Tuning an antibody against a helix-turn-helix protein

The surface this antibody covers is a patch of helices and connecting loops, where charged and nonpolar side chains mix with exposed backbone. It belongs to a DNA-binding helix-turn-helix protein from the Terrabacteria group, possibly just one domain of it.

Target: MNKYEVNIYDQIARNIKKYRHEAGITQAVLAERVGVSHEFIRRIESKKGAKTFSVDTIWKISLALNIEVGKLFEIDIDEVVNS

Starting antibody Fv: VH: EVQLVQSGAEVKKPGASVKVSCKASGYNIGYHKTYWVRQAPGQGLEWIGEILKQLGYTNFNEKFKSRATLTVDTSTSTAYLELSSLRSEDTAVYYCARYPRYDYWGQGTLVTVSS VL: DIQMTQSPSSLSASVGDRVTITCKASQNIKNALAWFQQKPGKAPKGLIYSISKLQSGVPSRFSGSGSGTDFTLTISSLQPEDFATYYCQQTYSLRPTFGQGTKVEIK

Predicted starting complex, target first:
């Protein structure tokens, strides 16, 4: 991978935030649907710190957002997350 | 084709229970949230609760939480709403709908509670 | 709970008129606002989600706008098939709530 590629967990986190906003729900609502703490979702979506999370967690989030899990893995060069 | 078909109208006495079914075709009901909404005669829409079977997630309007049970049977592709301790004010048309955005609705089930 | 208040409660308009229905939330709900149409004897039908996004198959004469606490559904040129009751709904909280409805009658 070249040095300009986004870390896959950072990309998944950006997609989680994107699709959560498209769903019109808060981090707290997403956390409740997934069965995790609000702090867990906040940490995933945070730009600070190294983060990893399980495939099981990614799957559960995709169900809670009602999107195909593959959408969380999209690498979209045309969408720059500014938050 | 996505379709939701509900069970037929029911007449109940106060204190009884009712179980309304919502059979889904054209998608896997376990992977989509199912909403339940009711409408009393001449009144607006009232959200009852929702279920996402695959996550073991349910959420209820507090008004119904002690009396309502939501289940999904994936083998029959059917969601169920059970409402117990019925009162006359529970007389309404009960609807199921699919997430996201309520894009598919069942035809409604009239439940009449009369003493 | 977040209360949703619609106005007017009813209105009468002619075919071709521009119709505007408002919905006010008791607190900021960001973009978590949907609109529904219900014709007599029928199940509700989703029209708009996320304030302004049209559901699939919804005619372009329907539009939504607003932000925060104040939202508007507009029908740019009322058609005979638009005779219905319209509901707003917030999905911001864990407990979605509906407005009380606005009945649109065509003269």
């Amino acid at each position: 991978m070249n040095k300009y590629e986004v870390n896959i967990y950072d990309q998944i986190a950006r997609n989680i935030k994107k699709y959560r906003h498209e769903a019109g729900i808060t981090q707290a609502v997403l956390a409740e649907r997934v069965g995790v703490s609000h702090e867990f979702i906040r940490r995933i979506e945070s730009k600070k710190g190294a983060k990893t999370f399980s495939v099981d967690t990614i799957w559960k989030i995709s169900l809670a957002l009602n999107i195909e899990v593959g959408k969380l893995f999209e690498i979209d060069i045309d969408e720059v997350v500014n938050s | 084709e996505v379709q939701l078909v509900q069970s037929g109208a029911e007449v109940k006495k106060p204190g009884a229970s009712v179980k309304v079914s919502c059979k889904a075709s054209g998608y896997n009901i376990g992977y989509h949230k199912t909403y339940w909404v009711r409408q009393a005669p001449g009144q607006g829409l009232e959200w009852i609760g929702e279920i996402l079977k695959q996550l073991g997630y349910t959420n209820f309007n507090e008004k119904f939480k002690s009396r309502a049970t939501l289940t999904v049977d994936t083998s029959t592709s059917t969601a169920y709403l059970e409402l117990s301790s019925l009162r006359s004010e529970d007389t309404a048309v009960y609807y199921c709908a699919r997430y996201p955005r309520y894009d598919y609705w069942g035809q409604g089930t009239l439940v009449t509670v009369s003493s | 709970d977040i209360q949703m208040t619609q106005s007017p409660s009813s209105l009468s308009a002619s075919v071709g008129d521009r119709v505007t229905i408002t919905c006010k939330a008791s607190q900021n709900i960001k973009n978590a606002l949907a609109w529904f149409q219900q014709k007599p004897g029928k199940a509700p039908k989703g029209l708009i989600y996320s304030i302004s996004k049209l559901q699939s198959g919804v005619p372009s004469r329907f539009s939504g706008s607003g932000s925060g606490t104040d939202f508007t559904l507009t029908i740019s040129s009322l058609q005979p098939e638009d005779f219905a009751t319209y509901y707003c709904q917030q999905t911001y909280s864990l407990r979605p709530t509906f407005g009380q409805g606005t009945k649109v009658e065509i003269k």

All structures and binding effects here are computed, and none is measured. Antibody residues carry the label VH or VL and are numbered sequentially along each chain; unlabelled residues belong to the target. A script picks the mutations, and each design is built on and compared with the baseline, the best design so far.

Problem: VH Y99 rests against N66, and VL N31 hydrogen-bonds to the H21 backbone. What does VH Y99K + VL N31S do?

Solution: It is predicted to be harmful. No reliable binding pose emerges, so neither mutation can be singled out.

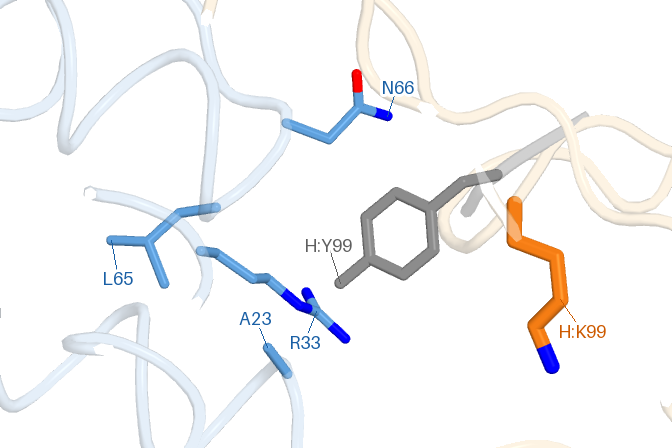
VH Y99K overlaid on the baseline pose near R33 and N66, with the old side chain gray, the new one orange and target residues blue. Here and below, any dashes link polar atoms that lie close in one sampled model; some don't hold up in repeat predictions, and the text doesn't count them.

Problem: VH L55 lies against K60, L63 and A64, while VL K53 grazes E22. How does VH L55Y + VL K53Y fare?

Solution: This is a poorer predicted binder, with an uncertain pose. Tyrosine may fit the leucine's spot badly, but that is a guess.

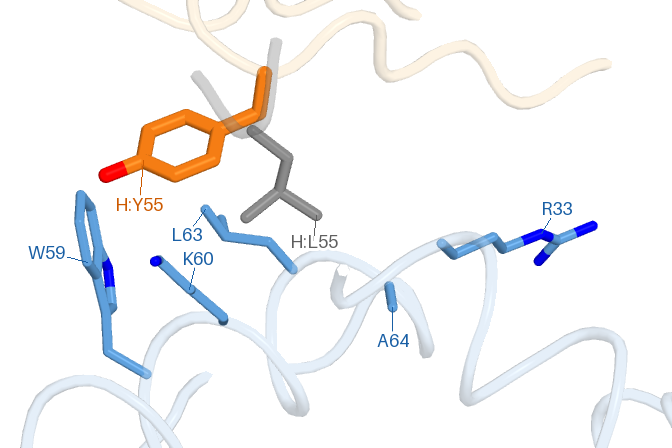
VH L55Y beside K60, L63 and A64.

Problem: VH K53 has no lasting target contact, and VL N31 bonds to the H21 backbone. What about VH K53P + VL N31R?

Solution: The pair is predicted to be harmful. The model cannot place the antibody with confidence, leaving no contacts to explain why.

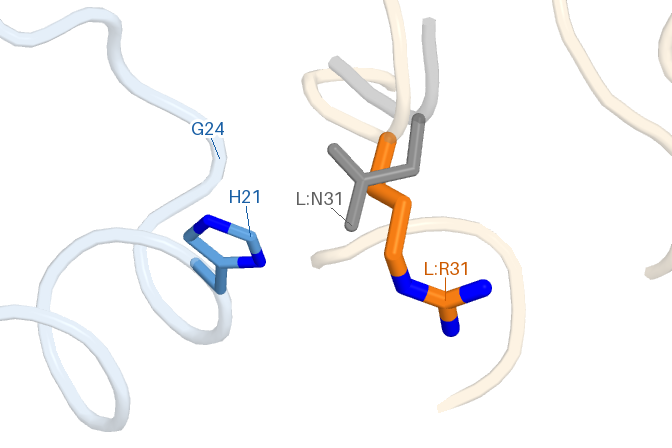
VL N31R near H21 and G24.

Problem: What follows from VH Y99Q + VL K53H, replacing the tyrosine on N66 and the lysine at the edge of E22?

Solution: Predicted binding hardly changes. VH Q99 brushes R33 and N66, and VL H53 makes no consistent contact, so neither original side chain seems essential.

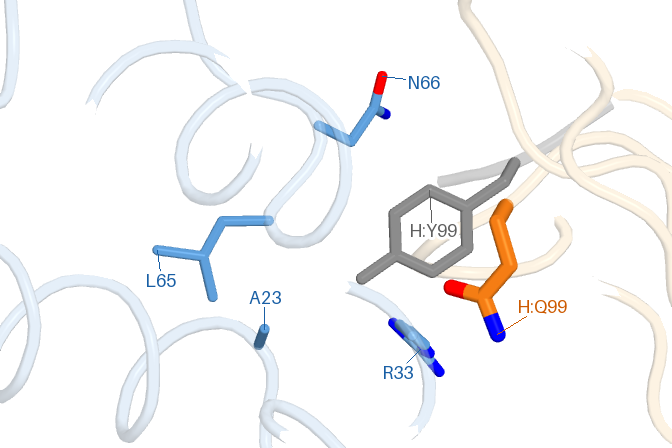
VH Y99Q near R33 and N66.

Problem: VH L52 lightly touches L63 and A64, and VL N31 bonds to H21. How does VH L52F + VL N31I compare?

Solution: It is a poorer predicted binder. Its pose is unresolved, and so is the cause.

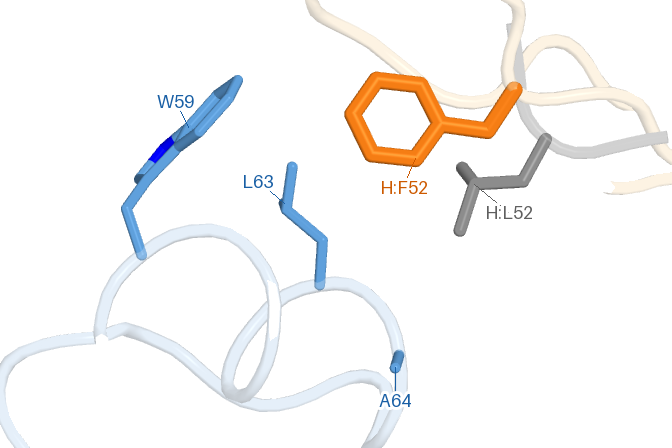
VH L52F near W59, L63 and A64.

Problem: VH Q54 sits against L63, and VL Y92 against T26. What happens with VH Q54Y + VL Y92Q?

Solution: These mutations are predicted to be harmful. Without a trustworthy pose to inspect, the starting design simply remains the baseline.

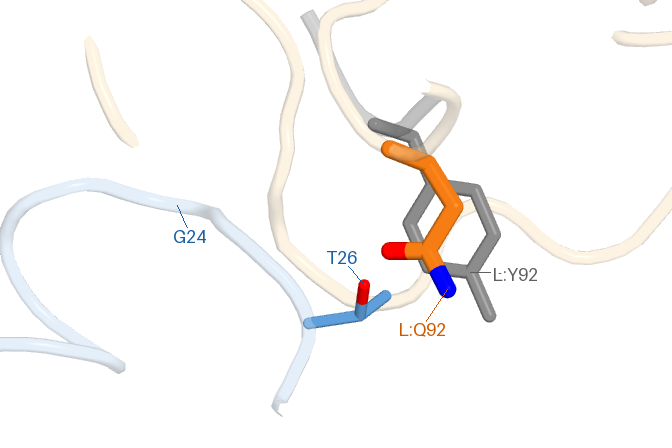
VL Y92Q near G24 and T26.

Problem: VH K33 lies close to R33, another positive charge, and VL A32 rests on G24. What comes of VH K33I + VL A32G?

Solution: The result is a far better predicted binder, and both mutations enter the baseline. VH I33 now lies against R33, while VL G32 only skims G24. Salt bridges appear from VH E50 to R33 and from VH R101 to E22, though VH L55 leaves A64. Removing the lysine plausibly ends a repulsion and lets R33 pair with the glutamate, but the glycine may contribute too.

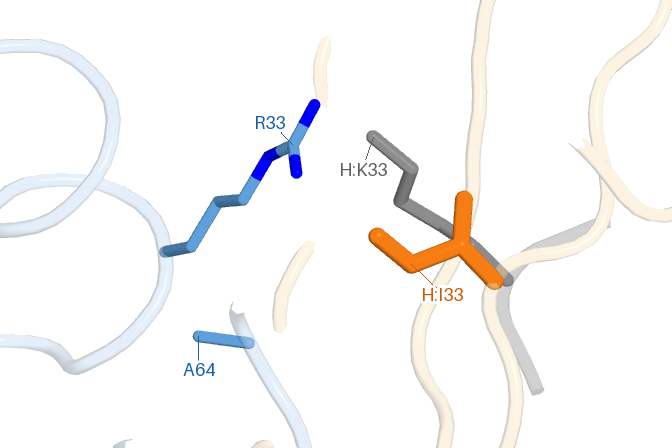
VH K33I with R33 and A64.

Problem: VH L52 now rests on L63, and VL Y92 on T26. What is the effect of VH L52K + VL Y92M?

Solution: It is predicted to be very harmful. VH K52 hydrogen-bonds to N66 and the L63 backbone, and the backbone of VL M92 bonds to T26. However, the VH R101 bridge to E22, the VL N31 bond to H21 and the VH Y31 contact with W59 disappear. The new bonds apparently fail to offset this rearrangement.

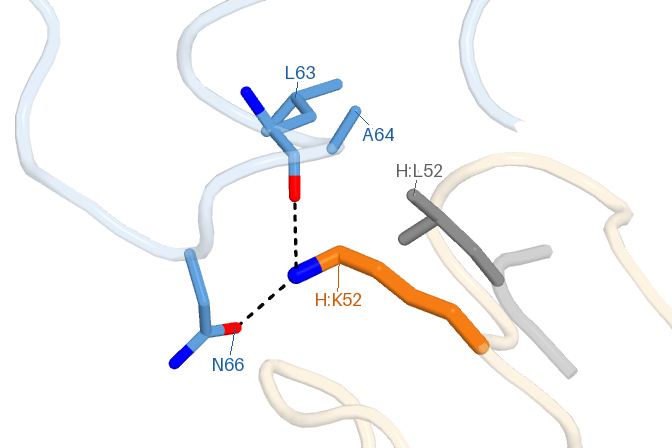
VH L52K near L63, A64 and N66.

Problem: With VL Y92 on T26 and VL S93 just reaching V29, what does VL Y92M + VL S93K do?

Solution: This pair is predicted to be harmless, with no gain to keep. VL M92 stays on T26 and forms a backbone-to-backbone bond with G24, while VL K93 grazes V29. Methionine's tolerance here points to VH L52K as the previous design's likelier problem.

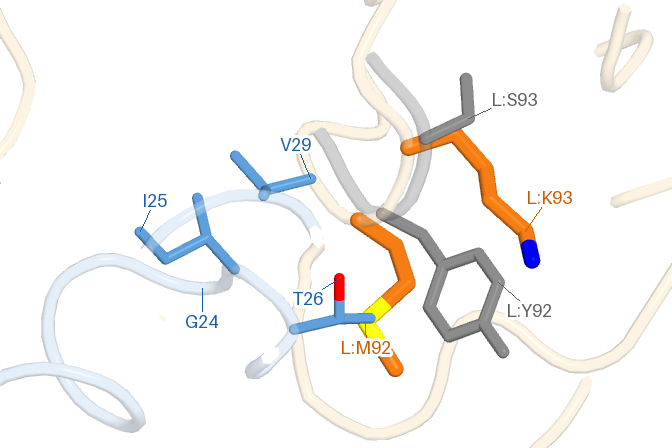
VL Y92M + VL S93K near G24, T26 and V29.

Problem: VH Q54 lies against W59 and L63, and VL Y92 against T26. How does VH Q54E + VL Y92H turn out?

Solution: It is a better predicted binder and becomes the baseline. VL H92 keeps the T26 contact and adds a hydrogen bond to it through its own backbone. VH E54 stays on L63, but both it and VH Y31 lose W59. These mixed changes do not clearly explain the gain.

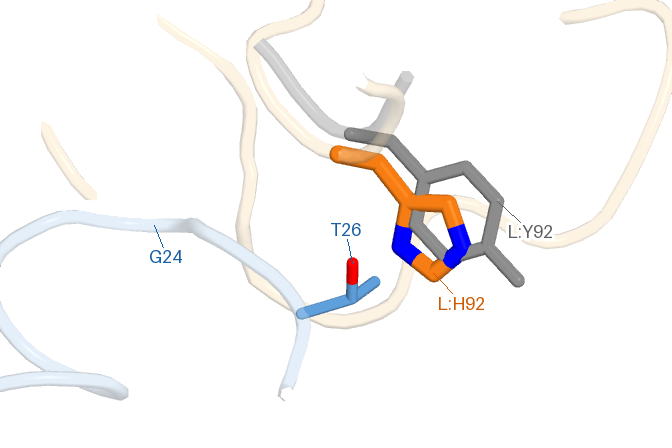
VL Y92H near G24 and T26.

Problem: VH L52 touches L63, while VH D103 has no regular target contact. What does VH L52I + VH D103E bring?

Solution: The pair is predicted to be helpful, and both are carried forward. VH I52 settles against R33, VH I33 shifts from R33 to N66, and VH H32 loses its bond to N66. VH Y31 regains W59, and VH L55 regains A64. Since VH E103 also lacks steady contact, repacking around the isoleucine is the likelier explanation.

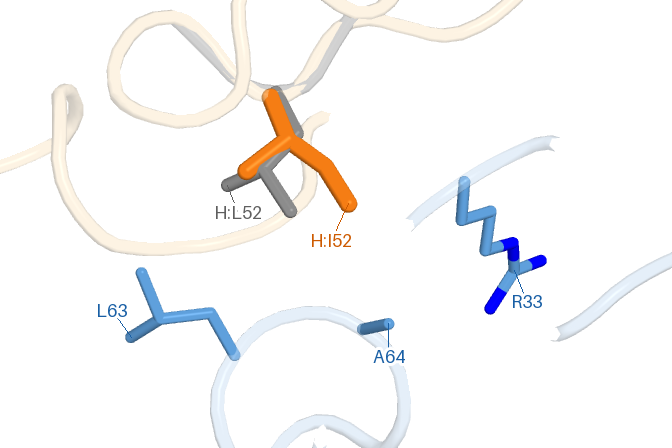
VH L52I near R33, L63 and A64.

Problem: VH Y99 now only grazes N66, and VL T91 hydrogen-bonds to the G24 backbone. What about VH Y99V + VL T91Y?

Solution: This is a much poorer predicted binder. VH V99 has no stable contact, while VL Y91 spreads over A23, G24 and I25 and bonds to the A23 backbone instead. VH Y35 loses its hydrogen bond to R33, and VH Y102 its packing on E68. The bulky ring may be displacing the interface.

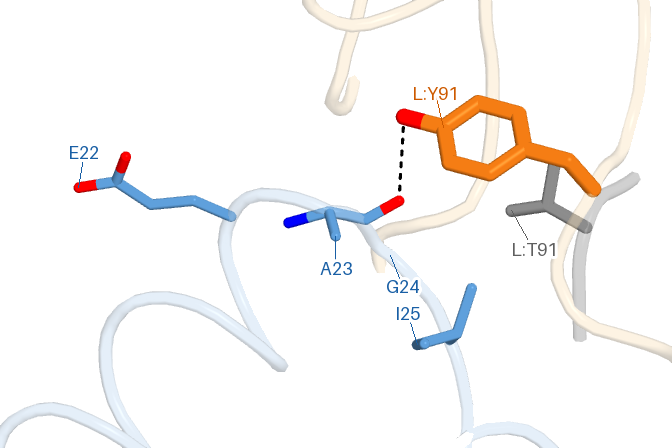
VL T91Y near A23, G24 and I25.

Problem: VL H92 rests on T26 and bonds to it through its backbone, and VL S93 brushes V29. What changes with VL H92V + VL S93T?

Solution: The swaps are predicted to be harmless but no improvement, so the baseline stands. Both new residues keep those contacts, which makes sense for a bond that needs no particular side chain.

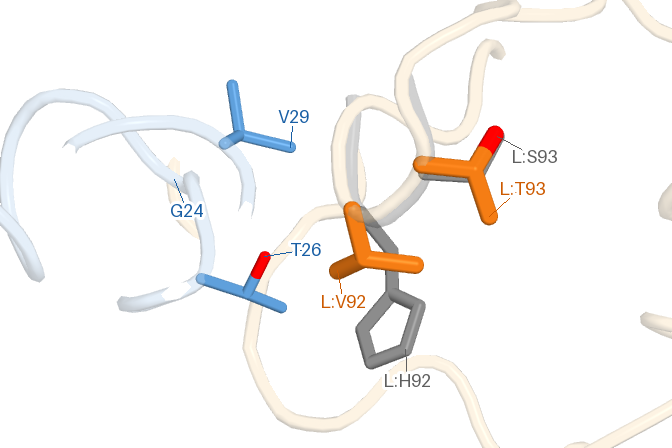
VL H92V + VL S93T near T26 and V29.

Problem: VH Y99 skims N66, while VH R101 bridges to E22 and lies against I67. How does VH Y99K + VH R101K do?

Solution: It is a poorer predicted binder. VH K101 keeps the salt bridge but loses I67. VH K99 puts positive charge near R33, which loses its contacts with VH Y35 and VH I52. Repulsion is a plausible cause, as neutral glutamine at VH 99 is tolerated in an earlier design.

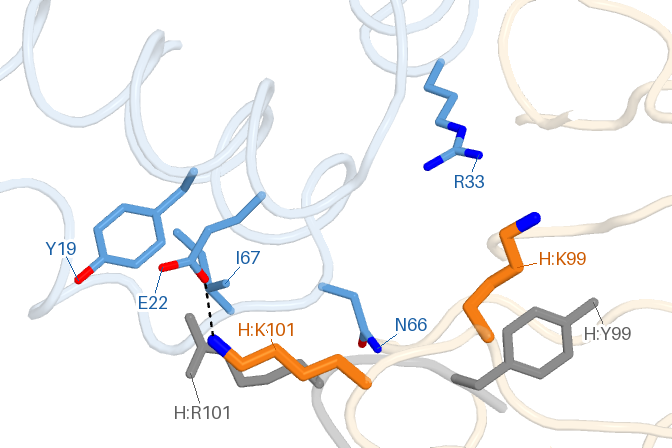
VH Y99K + VH R101K near E22, R33, N66 and I67.

Problem: VH Y102 both packs against and hydrogen-bonds to E68, and VL T91 bonds to the G24 backbone. What results from VH Y102R + VL T91H?

Solution: The combination is predicted to be harmful. VH R102 forms a salt bridge with E68 but loses the packing, and VL H91 touches G24 without bonding to it. Either loss could matter, and both rings tried at VL 91 give up that bond.

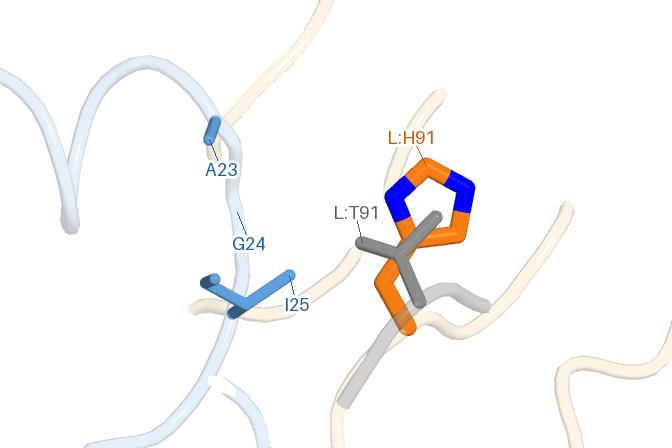
VL T91H near A23, G24 and I25.

Problem: VH R101 engages E22 and I67, and VL N31 rests on H21 and bonds to its backbone. Where does VH R101N + VL N31V land?

Solution: Predicted binding is about level, and the baseline stays. VH N101 bonds to the N66 backbone, while VL V31 only brushes H21 and G24. The E22 bridge and this H21 bond thus look replaceable, which cautions against blaming earlier setbacks on VL 31 alone.

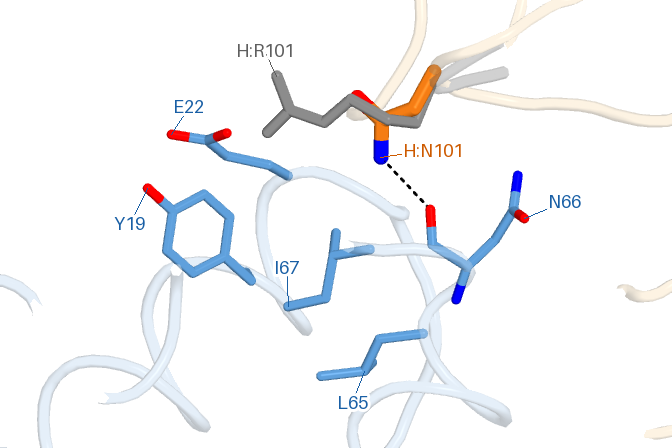
VH R101N near E22, N66 and I67.

Problem: VH Y57 lies across E32 and R33, and VH Y102 engages E68. What does VH Y57F + VH Y102N do?

Solution: The design is a poorer predicted binder. VH F57 preserves the packing, but VH N102 has no lasting target contact, and VH R98 loses its bond to N66. Letting go of E68 seems the likelier cost.

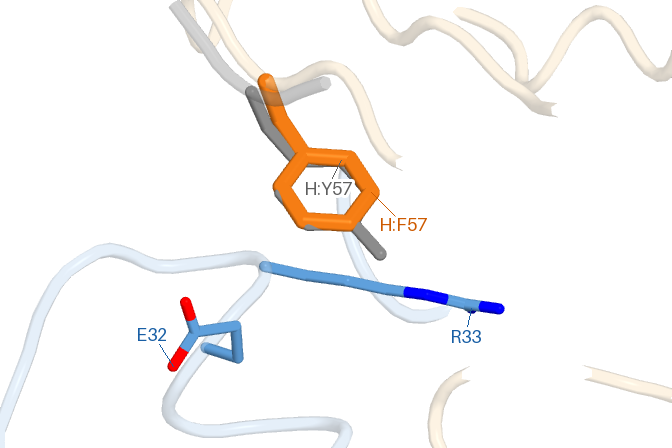
VH Y57F beside E32 and R33.

Problem: VH Y57 spans E32 and R33, and VL G32 just reaches G24. How does VH Y57V + VL G32S fare?

Solution: It is predicted to be strongly harmful. VH V57 reaches only R33. VL S32 gains a bond to the G24 backbone, but VL N31 loses H21 and VH Y31 loses W59. The shorter valine may cover too little, or serine may nudge its loop aside.

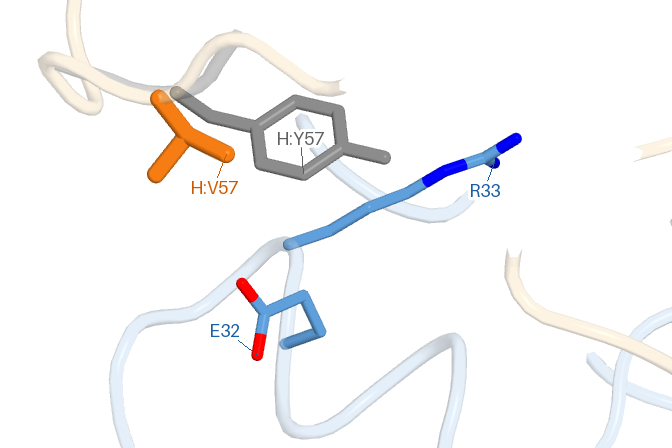
VH Y57V beside E32 and R33.

The best design overall carries VH K33I + VH L52I + VH Q54E + VH D103E + VL A32G + VL Y92H. It is a far better predicted binder than the start, with a confidently modelled interface.

Final design: VH: EVQLVQSGAEVKKPGASVKVSCKASGYNIGYHITYWVRQAPGQGLEWIGEIIKELGYTNFNEKFKSRATLTVDTSTSTAYLELSSLRSEDTAVYYCARYPRYEYWGQGTLVTVSS VL: DIQMTQSPSSLSASVGDRVTITCKASQNIKNGLAWFQQKPGKAPKGLIYSISKLQSGVPSRFSGSGSGTDFTLTISSLQPEDFATYYCQQTHSLRPTFGQGTKVEIK

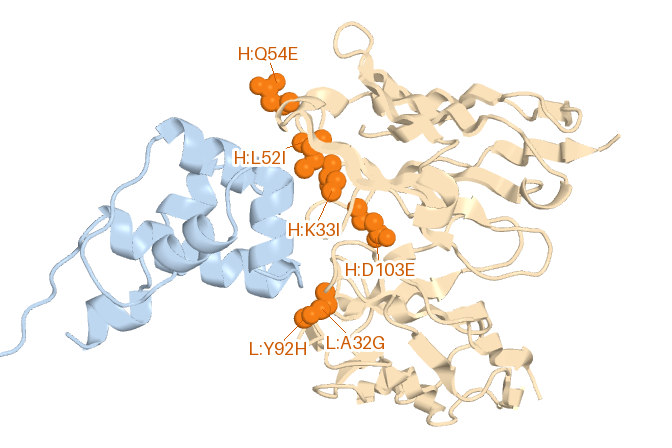
The final complex, with the target pale blue, the antibody pale orange and side chains that differ from the start as orange spheres.

What does this target want? Because mutations come in pairs, each preference is an inference. Around R33, the predictions favor an acidic partner at VH E50, a hydrogen bond from VH Y35, isoleucines at VH 33 and VH 52, and a ring at VH 57 that also covers E32. They disfavor lysine at VH 33, VH 52 and VH 99.

On the helix bearing W59, L63 and A64, the favored design packs with VH Y31, VH E54 and VH L55. In the following loop, VH R98 bonds to N66, and tyrosine at VH 102 appears to suit E68 better than arginine or asparagine does.

Near G24, the predictions favor small residues: glycine at VL 32, and a hydrogen-bonding threonine rather than a ring at VL 91. VL 92, VL 93 and VH 101 leave more room for choice. Above all, they favor keeping positive charge away from R33 and avoiding new bonds that come at the expense of existing packing.